# Designing a nanobody against a SpoIIAA-like protein

Our target is a SpoIIAA-like protein from an unclassified Syntrophorhabdus.

Target sequence: MGVILQQEEDNVRVLRVEGILRKSEFDAVIKPEAEQWGPQTRVRLLVLAEGFQGWERSEEWGDISFILKYGDRIDRIAIVADQKWETELLIFAAAGLRRAPVKFFPLRQIGSARAWLREKG

Starting nanobody, numbered sequentially along the chain: QVKLQQSGGGLVQPGGSLRLSCAASESISDVLDAGWYRQAPGNQRELVATIFLGRLIKYADSVKGRFTISRDNAKNTVYLQMNNLEPGDTAVYYCNLKPWIDEVNYEDYWGQGTQVTVSS

Modelled complex:
Amino acid sequence: MGVILQQEEDNVRVLRVEGILRKSEFDAVIKPEAEQWGPQTRVRLLVLAEGFQGWERSEEWGDISFILKYGDRIDRIAIVADQKWETELLIFAAAGLRRAPVKFFPLRQIGSARAWLREKG
Amino acid sequence: QVKLQQSGGGLVQPGGSLRLSCAASESISDVLDAGWYRQAPGNQRELVATIFLGRLIKYADSVKGRFTISRDNAKNTVYLQMNNLEPGDTAVYYCNLKPWIDEVNYEDYWGQGTQVTVSS
């Protein structure tokens, strides 16, 4: 499976993506995690997509109803990936979020991504 | 191979409107994203607008409310309607198509560029 979700300290979740991102694999990882989130849950997401090669073709990617339901629990998203994917990853991650900042970091800047993700506010 | 032919640019006064077109040689209903970028002299190419995953639309902050991206799958054409143009919109505009990853040839396709000049 090319998608792994791990919990770290400080309400941080790490989503690791390698290869082609498949809708079924994404959902199998994200939905069980988000369904545990209560209304007071606040998380910060680190997306590590070093080996990311794009999205599987699927009509289901257009369905953002899940993100609309749980997106308010996400305070921040930091994305570490190849620069070629910056635009698309920013759009994908921000879909359904109301006000949470999403920030992109080049591959060599994972330390900066982690620091930004842990900043107060 | 997808080939992109752009049209619709030109010279316009501030407050005016232009519509850019980008005609693809093959169907555009089956792409990961389709969009418009622009580059002014001395600047890096920047995103203007894109349609991602067939329905997620993103605009650069500087053009929100003034520009509209759309597509016509029957004509294999992507459009950029630009209203209330400002001198800061002066640039060469490029259309871009990015195919789905399950294509053997995974490269972006770029149009030839269309000059838009907004002069006071």

Every structure and binding outcome here is a prediction, with no affinity measurement behind it.

## Trial 1

We begin with four substitutions in the binder: D30→E, L56→V, W100→Q and I101→Y. D30 forms a salt bridge with the target's R57, L56 touches target A95, W100 lies against target W55, E56, R57 and W61, and I101 grazes target I20, Q53 and W55.

Predicted affinity decreases, so the starting design remains our reference. The variant cannot be placed with confidence. Losing the broad tryptophan ring is one possible cause.

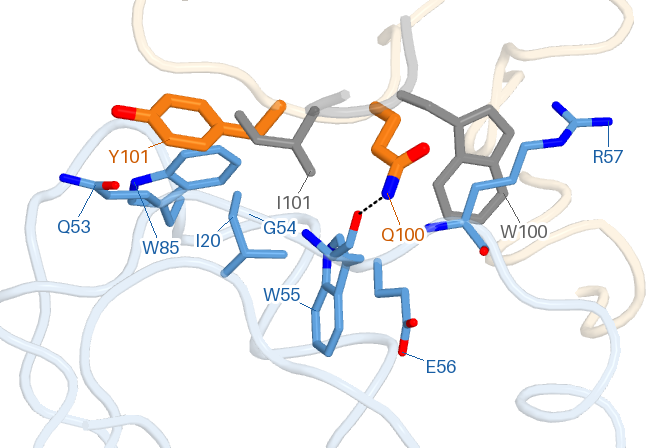
W100→Q and I101→Y near target I20, W55, E56 and R57, with old side chains gray, new ones orange and target residues blue. Each close-up shows one of several predicted models, with close polar atoms joined by dashes; the text goes by what most predictions agree on, which may be fewer bonds.

## Trial 2

Next, D30→W replaces the binder's salt bridge partner for target R57, and W100→E replaces the ring resting on the target's W55–R57 loop.

The modelled interaction gets weaker, and we keep the reference. Again there is no reliable pose. Tryptophan cannot form that salt bridge, and glutamate may sit poorly near target E56.

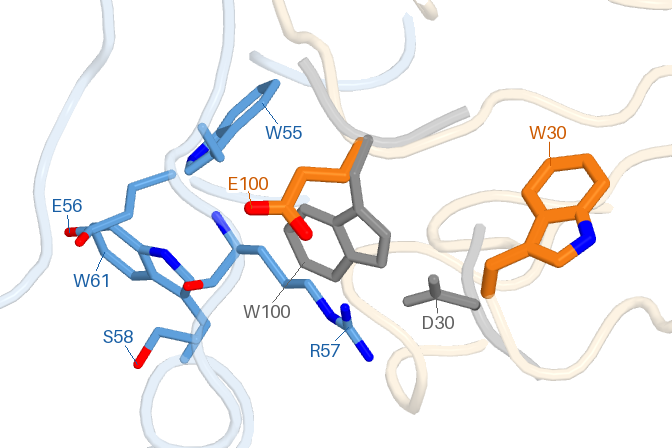
W100→E and D30→W, laid onto the reference pose, beside target W55, E56, R57 and W61.

## Trial 3

Now W100→H puts a smaller ring against the same target loop, while D102→Q changes a binder residue with no steady contact.

Predicted affinity is lower, and neither substitution stays. The binding geometry is uncertain, but histidine may be too small and polar to cover this surface.

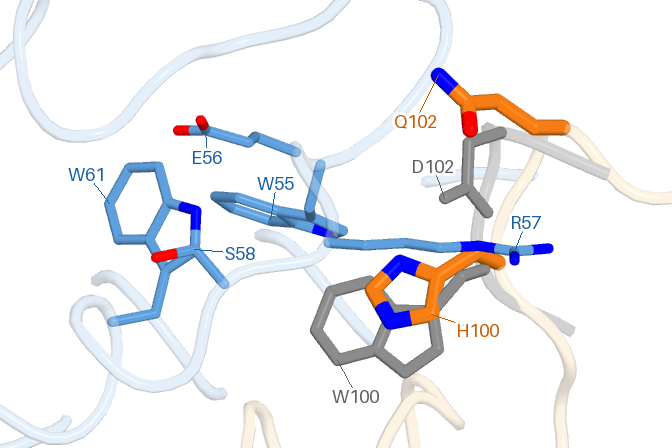
W100→H and D102→Q with target W55, E56, R57 and W61.

## Trial 4

The binder's D33, in CDR1, sits against a like charge, target E88. We combine D33→T with W100→Y, another ring for the target's W55–R57 loop.

Predicted affinity increases, and this becomes the reference. T33 still touches E88, and Y100 keeps target W55, E56 and R57 while giving up W61. Relief of charge repulsion is a plausible reason, although the tyrosine may contribute too.

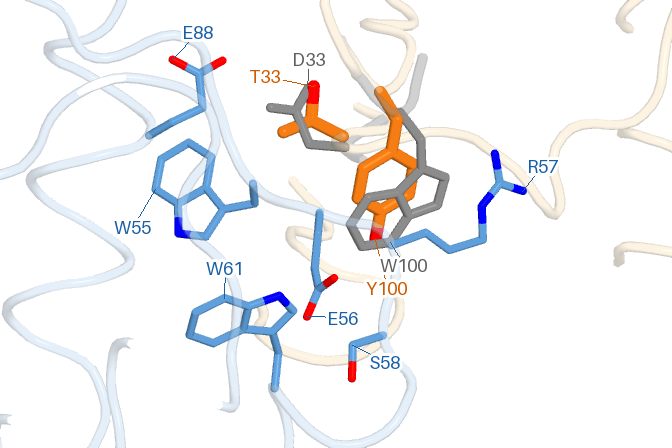
W100→Y and D33→T among target W55, E56, R57, W61 and E88.

## Trial 5

Here we make F52→L and I101→V. The binder's F52, in CDR2, meets target W55 and the helical residues E88, I91 and F92. Its I101 currently touches target W85.

The modelled interaction gets much stronger, and we carry both forward. L52 keeps the helix contacts but leaves W55, and V101 stays on W85. Binder L56 gains target F92, while T33 slips away from E88. Perhaps the smaller leucine lets CDR2 settle better against the helix, though the valine's share is unknown.

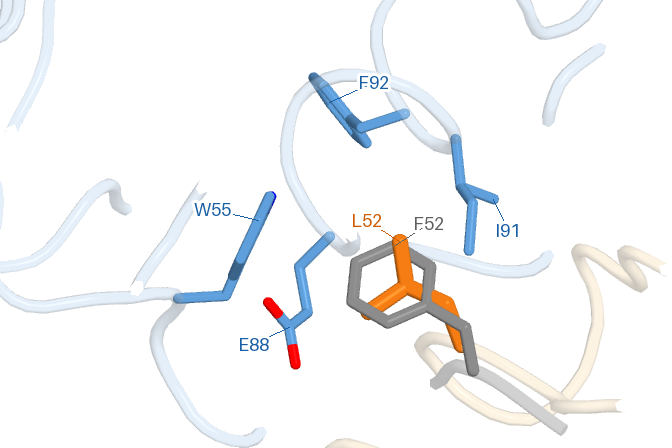
F52→L facing target W55, E88, I91 and F92.

## Trial 6

Consider L32→F with R55→V. Binder L32 rests on target W55 and W85, and binder R55 hydrogen-bonds to the backbone of target G62.

Predicted affinity decreases, so the reference holds. F32 additionally reaches target E88, and binder T50 gains target I91. V55 still touches G62, but its side chain cannot donate a hydrogen bond, and that loss may outweigh the added contact.

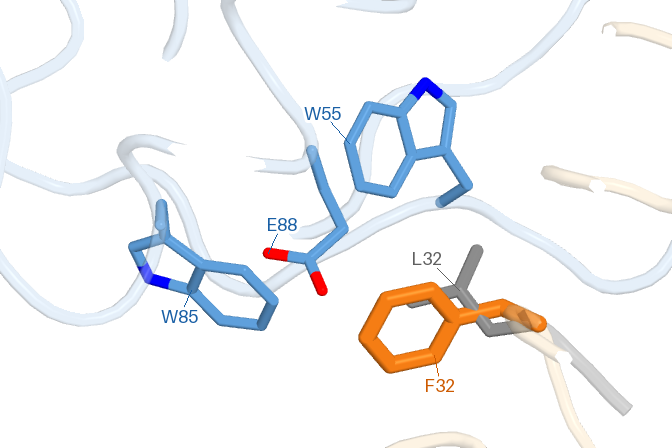
L32→F beside target W55, W85 and E88.

## Trial 7

D30→N removes the charge from the binder's salt bridge to target R57, and R55→H changes its hydrogen-bond donor to target G62.

Predicted affinity is higher, giving us a new reference. N30 stays against R57, so that salt bridge appears dispensable. H55 touches target W61 and G62 and bonds to the backbone of W61. Unlike valine, histidine preserves a polar link to this loop, which may be why it is tolerated.

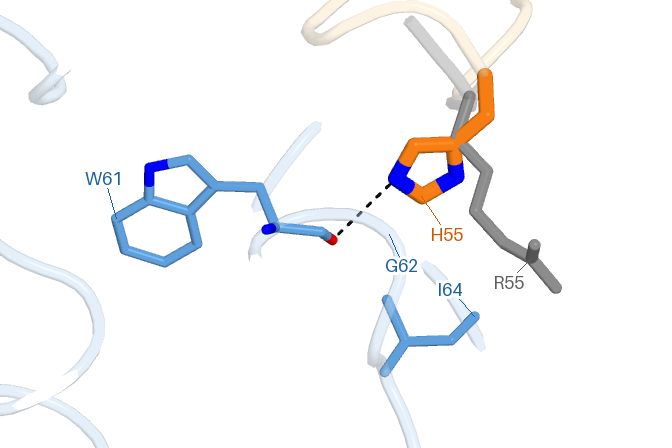
R55→H near target W61, G62 and I64.

## Trial 8

We try L32→I, at the binder's contact with target W55 and W85, together with L52→W, at its contact with target E88, I91 and F92.

Predicted affinity falls sharply, and both leucines stay. No dependable pose emerges. Tryptophan may be too bulky against the helix, and isoleucine's branching near the backbone may also interfere.

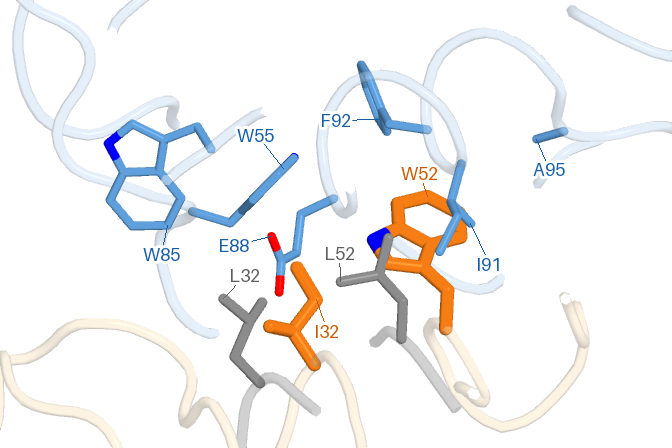
L52→W and L32→I with target W55, W85, E88, I91 and F92.

## Trial 9

The substitutions are L53→I and Y100→W. Binder L53 lies among target W55, W61 and F92, and Y100 covers target W55, E56 and R57.

The modelled interaction becomes much weaker, leaving the reference unchanged. Both new side chains touch the same residues as before, so the contacts do not explain the drop.

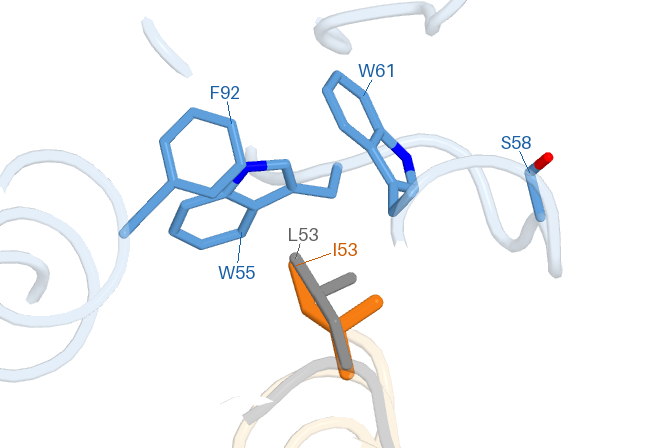
L53→I among target W55, W61 and F92.

## Trial 10

This trial combines L53→F, H55→R, P99→R and Y106→I. Binder L53 faces the target's W55, W61 and F92, and H55 bonds to the backbone of target W61. In CDR3, P99 has no steady partner, and Y106 only brushes target K84.

Predicted affinity increases, and all four enter the reference. F53 keeps the aromatic neighbors and adds target G62, whose backbone bond with binder R55 returns. R99 has no steady contact, and I106 grazes target W85.

Elsewhere, binder L56 trades target F92 for I91, Y100 hydrogen-bonds to the backbone of target W55, and E103 forms a backbone-to-backbone bond with target R57. A ring nestled among rings and these new bonds could both help, but we cannot credit any single substitution.

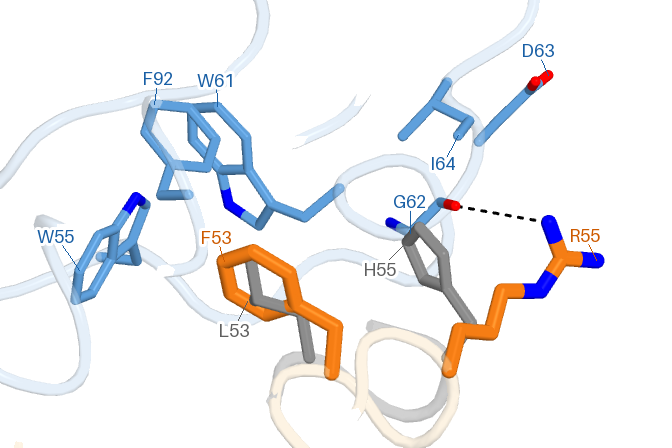
L53→F and H55→R beside target W55, W61, G62 and F92.

## Trial 11

Now we make L32→Y, L52→M, L56→D and Y100→F. These binder leucines touch, respectively, target W55; E88, I91 and F92; and I64, I91 and A95. Y100 bonds to the target's W55 backbone and lies along E56 and R57.

Predicted affinity is far lower, and we keep none of them. The model finds no convincing placement. Aspartate brings charge to a hydrophobic patch and phenylalanine lacks tyrosine's hydroxyl, and either could be costly.

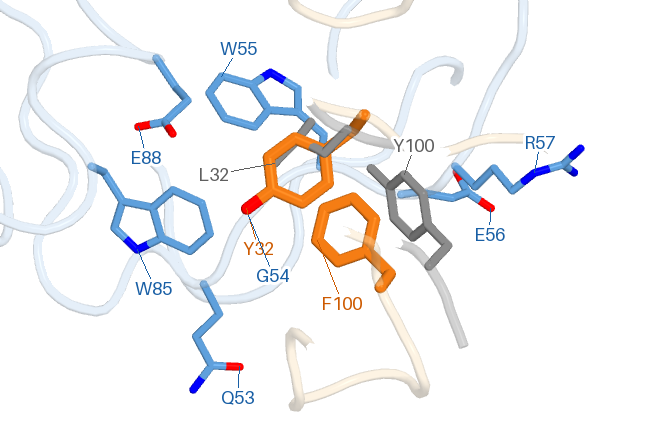
Y100→F and L32→Y, laid onto the reference pose, near target W55, E56, R57, W85 and E88.

## Trial 12

In CDR1, we pair L32→D with T33→N. Binder L32 contacts target W55, and T33 is again touching target E88.

Predicted affinity decreases steeply, so the reference stands. The pose is unresolved, but aspartate probably makes a poor partner for tryptophan and returns negative charge to the vicinity of E88.

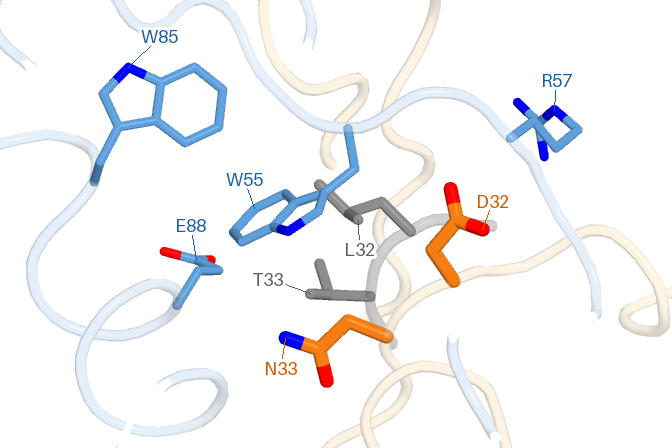
L32→D and T33→N with target W55, R57, W85 and E88.

## Trial 13

K98→Q and I106→F alter binder residues that only skim target E88 and W85, respectively.

The modelled interaction weakens, and we discard the pair. Q98 remains marginal, while F106 makes fuller contact with W85. Losing a positive charge near E88 might offset that contact, though the cause is unclear.

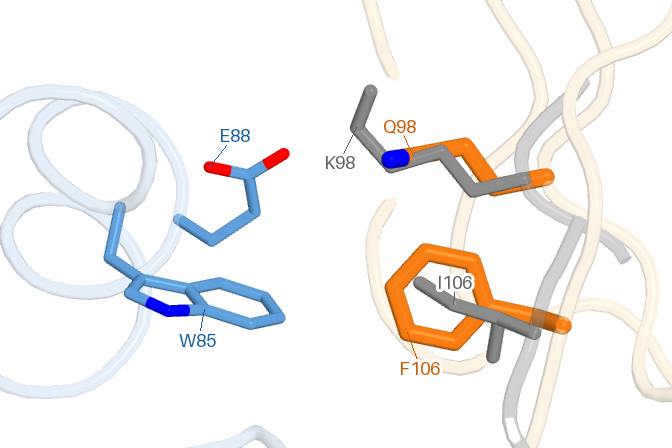
I106→F and K98→Q next to target W85 and E88.

## Trial 14

We next test K98→N and E103→Y. Binder K98 lightly touches target E88, while E103 holds target R57 through both a salt bridge and a backbone hydrogen bond.

Predicted affinity is much lower, and the reference is retained. There is no trustworthy pose to inspect. Each substitution removes a charge that complements the target, which may account for the loss.

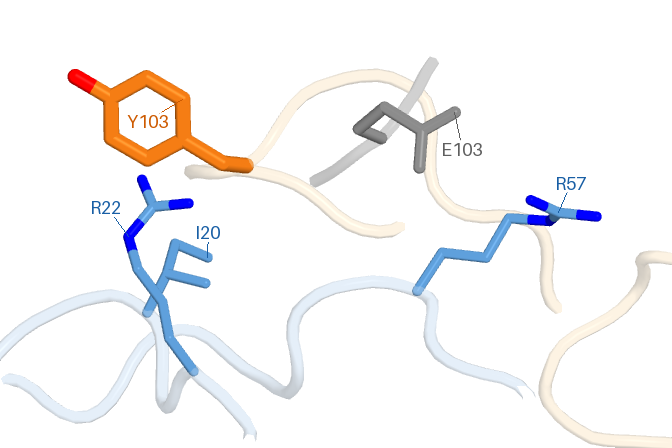
E103→Y, laid onto the reference pose, near target I20, R22 and R57.

## Trial 15

In CDR2, we make T50→N and L52→V. Binder T50 grazes target T87 and I91, and L52 spans target E88, I91 and F92.

The modelled interaction gets far weaker, so neither is adopted. N50 and V52 each contact only I91. Binder K98 gains a salt bridge to E88, but F53 loses target G62 and L56 loses I91. Valine may be too short to seat this loop properly.

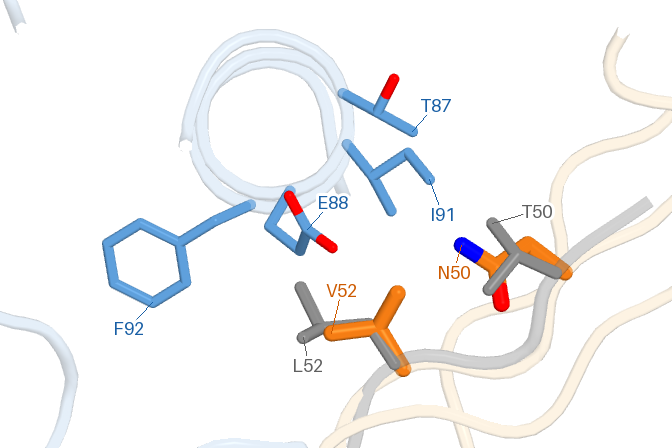
L52→V and T50→N facing target T87, E88, I91 and F92.

## Trial 16

Here come L32→M, K58→W, K98→H and V104→W. The original binder residues touch target W55, I91, E88 (faintly) and I20, respectively.

Predicted affinity drops a long way, and we stay with the reference. Those contacts survive, with M32 adding target E88 and W104 adding target R22 and E56. Yet binder L52 loses E88, F53 loses G62, and L56 trades I91 for G62. The added bulk may displace CDR2.

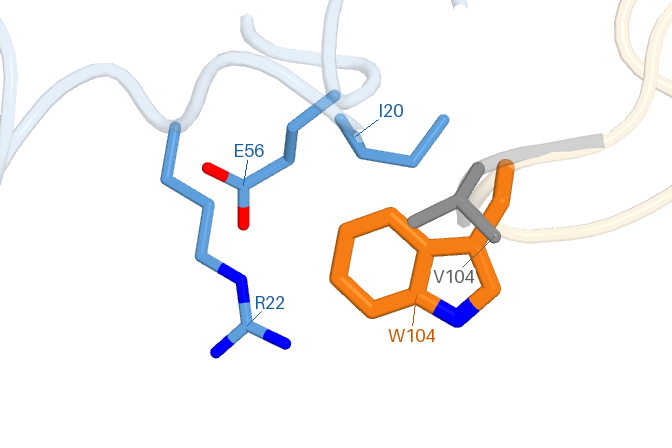
V104→W beside target I20, R22 and E56.

## Trial 17

L52→I reshapes the binder's contact with target E88, I91 and F92, while I106→F changes its slight contact with target W85.

Predicted affinity decreases greatly, and the reference stays. F106 lies against W85, and I52 gains target W55 but loses F92. As in the valine trial, binder F53 loses G62 and L56 loses I91, suggesting that shape matters at 52 even at equal size.

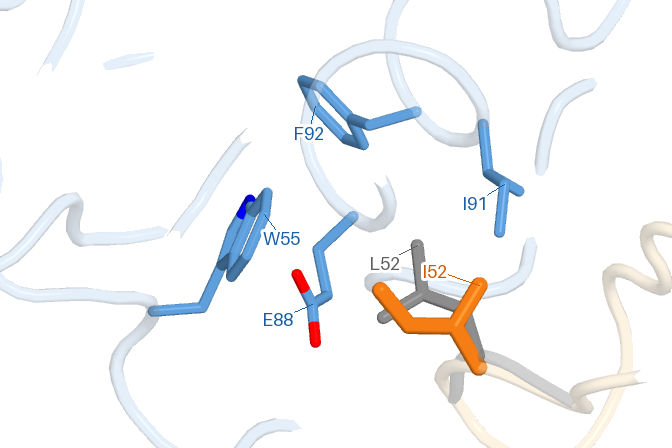
L52→I with target W55, E88, I91 and F92.

## Trial 18

We combine L52→F, restoring the starting residue opposite target E88, I91 and F92, with E103→Q, neutralizing the binder's partner for target R57.

The modelled interaction is much weaker, and both are set aside. F52 regains target W55, but binder F53 loses G62 and F92, perhaps crowded by the neighboring ring. Q103 keeps the backbone bond to R57 without the salt bridge. Either change could be responsible.

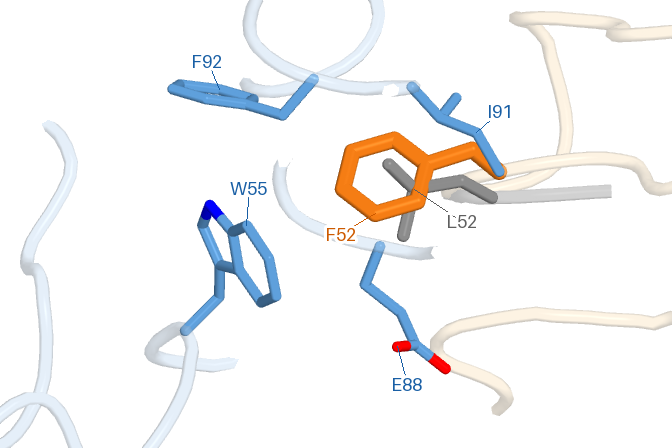
L52→F against target W55, E88, I91 and F92.

## What this target wants

The best design comes from trial 10, carrying D30→N, D33→T, F52→L, L53→F, P99→R, W100→Y, I101→V and Y106→I. Its interface is modelled confidently, and its predicted affinity is far higher than at the start.

Final sequence: QVKLQQSGGGLVQPGGSLRLSCAASESISNVLTAGWYRQAPGNQRELVATILFGRLIKYADSVKGRFTISRDNAKNTVYLQMNNLEPGDTAVYYCNLKRYVDEVNIEDYWGQGTQVTVSS

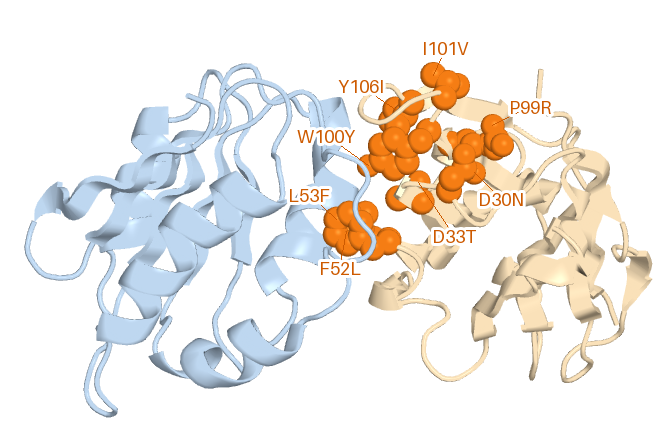
The final complex, with the target pale blue, the binder pale orange and side chains that differ from the start as orange spheres.

The predictions favor a hydrophobic CDR2: leucine at 52 against target E88, I91 and F92, phenylalanine at 53 among target W55, W61 and F92, and leucine at 56 against target I64, I91 and A95. Alongside, binder K58 touches I91, and position 55 suits a hydrogen-bond donor, arginine or histidine, for the target's W61–G62 backbone.

In CDR1, they favor leucine at 32 against target W55 and a small, neutral threonine at 33 beside target E88. In CDR3, they favor tyrosine at 100 along target W55–R57, glutamate at 103 for target R57, valine at 104 against target I20, and lysine at 98 near E88.

Because substitutions always came in groups, these preferences are inferences. The predictions argue against negative charge near E88 or on the hydrophobic patches, against replacing the binder's L52, and against extra bulk that gains contacts at the expense of CDR2's fit.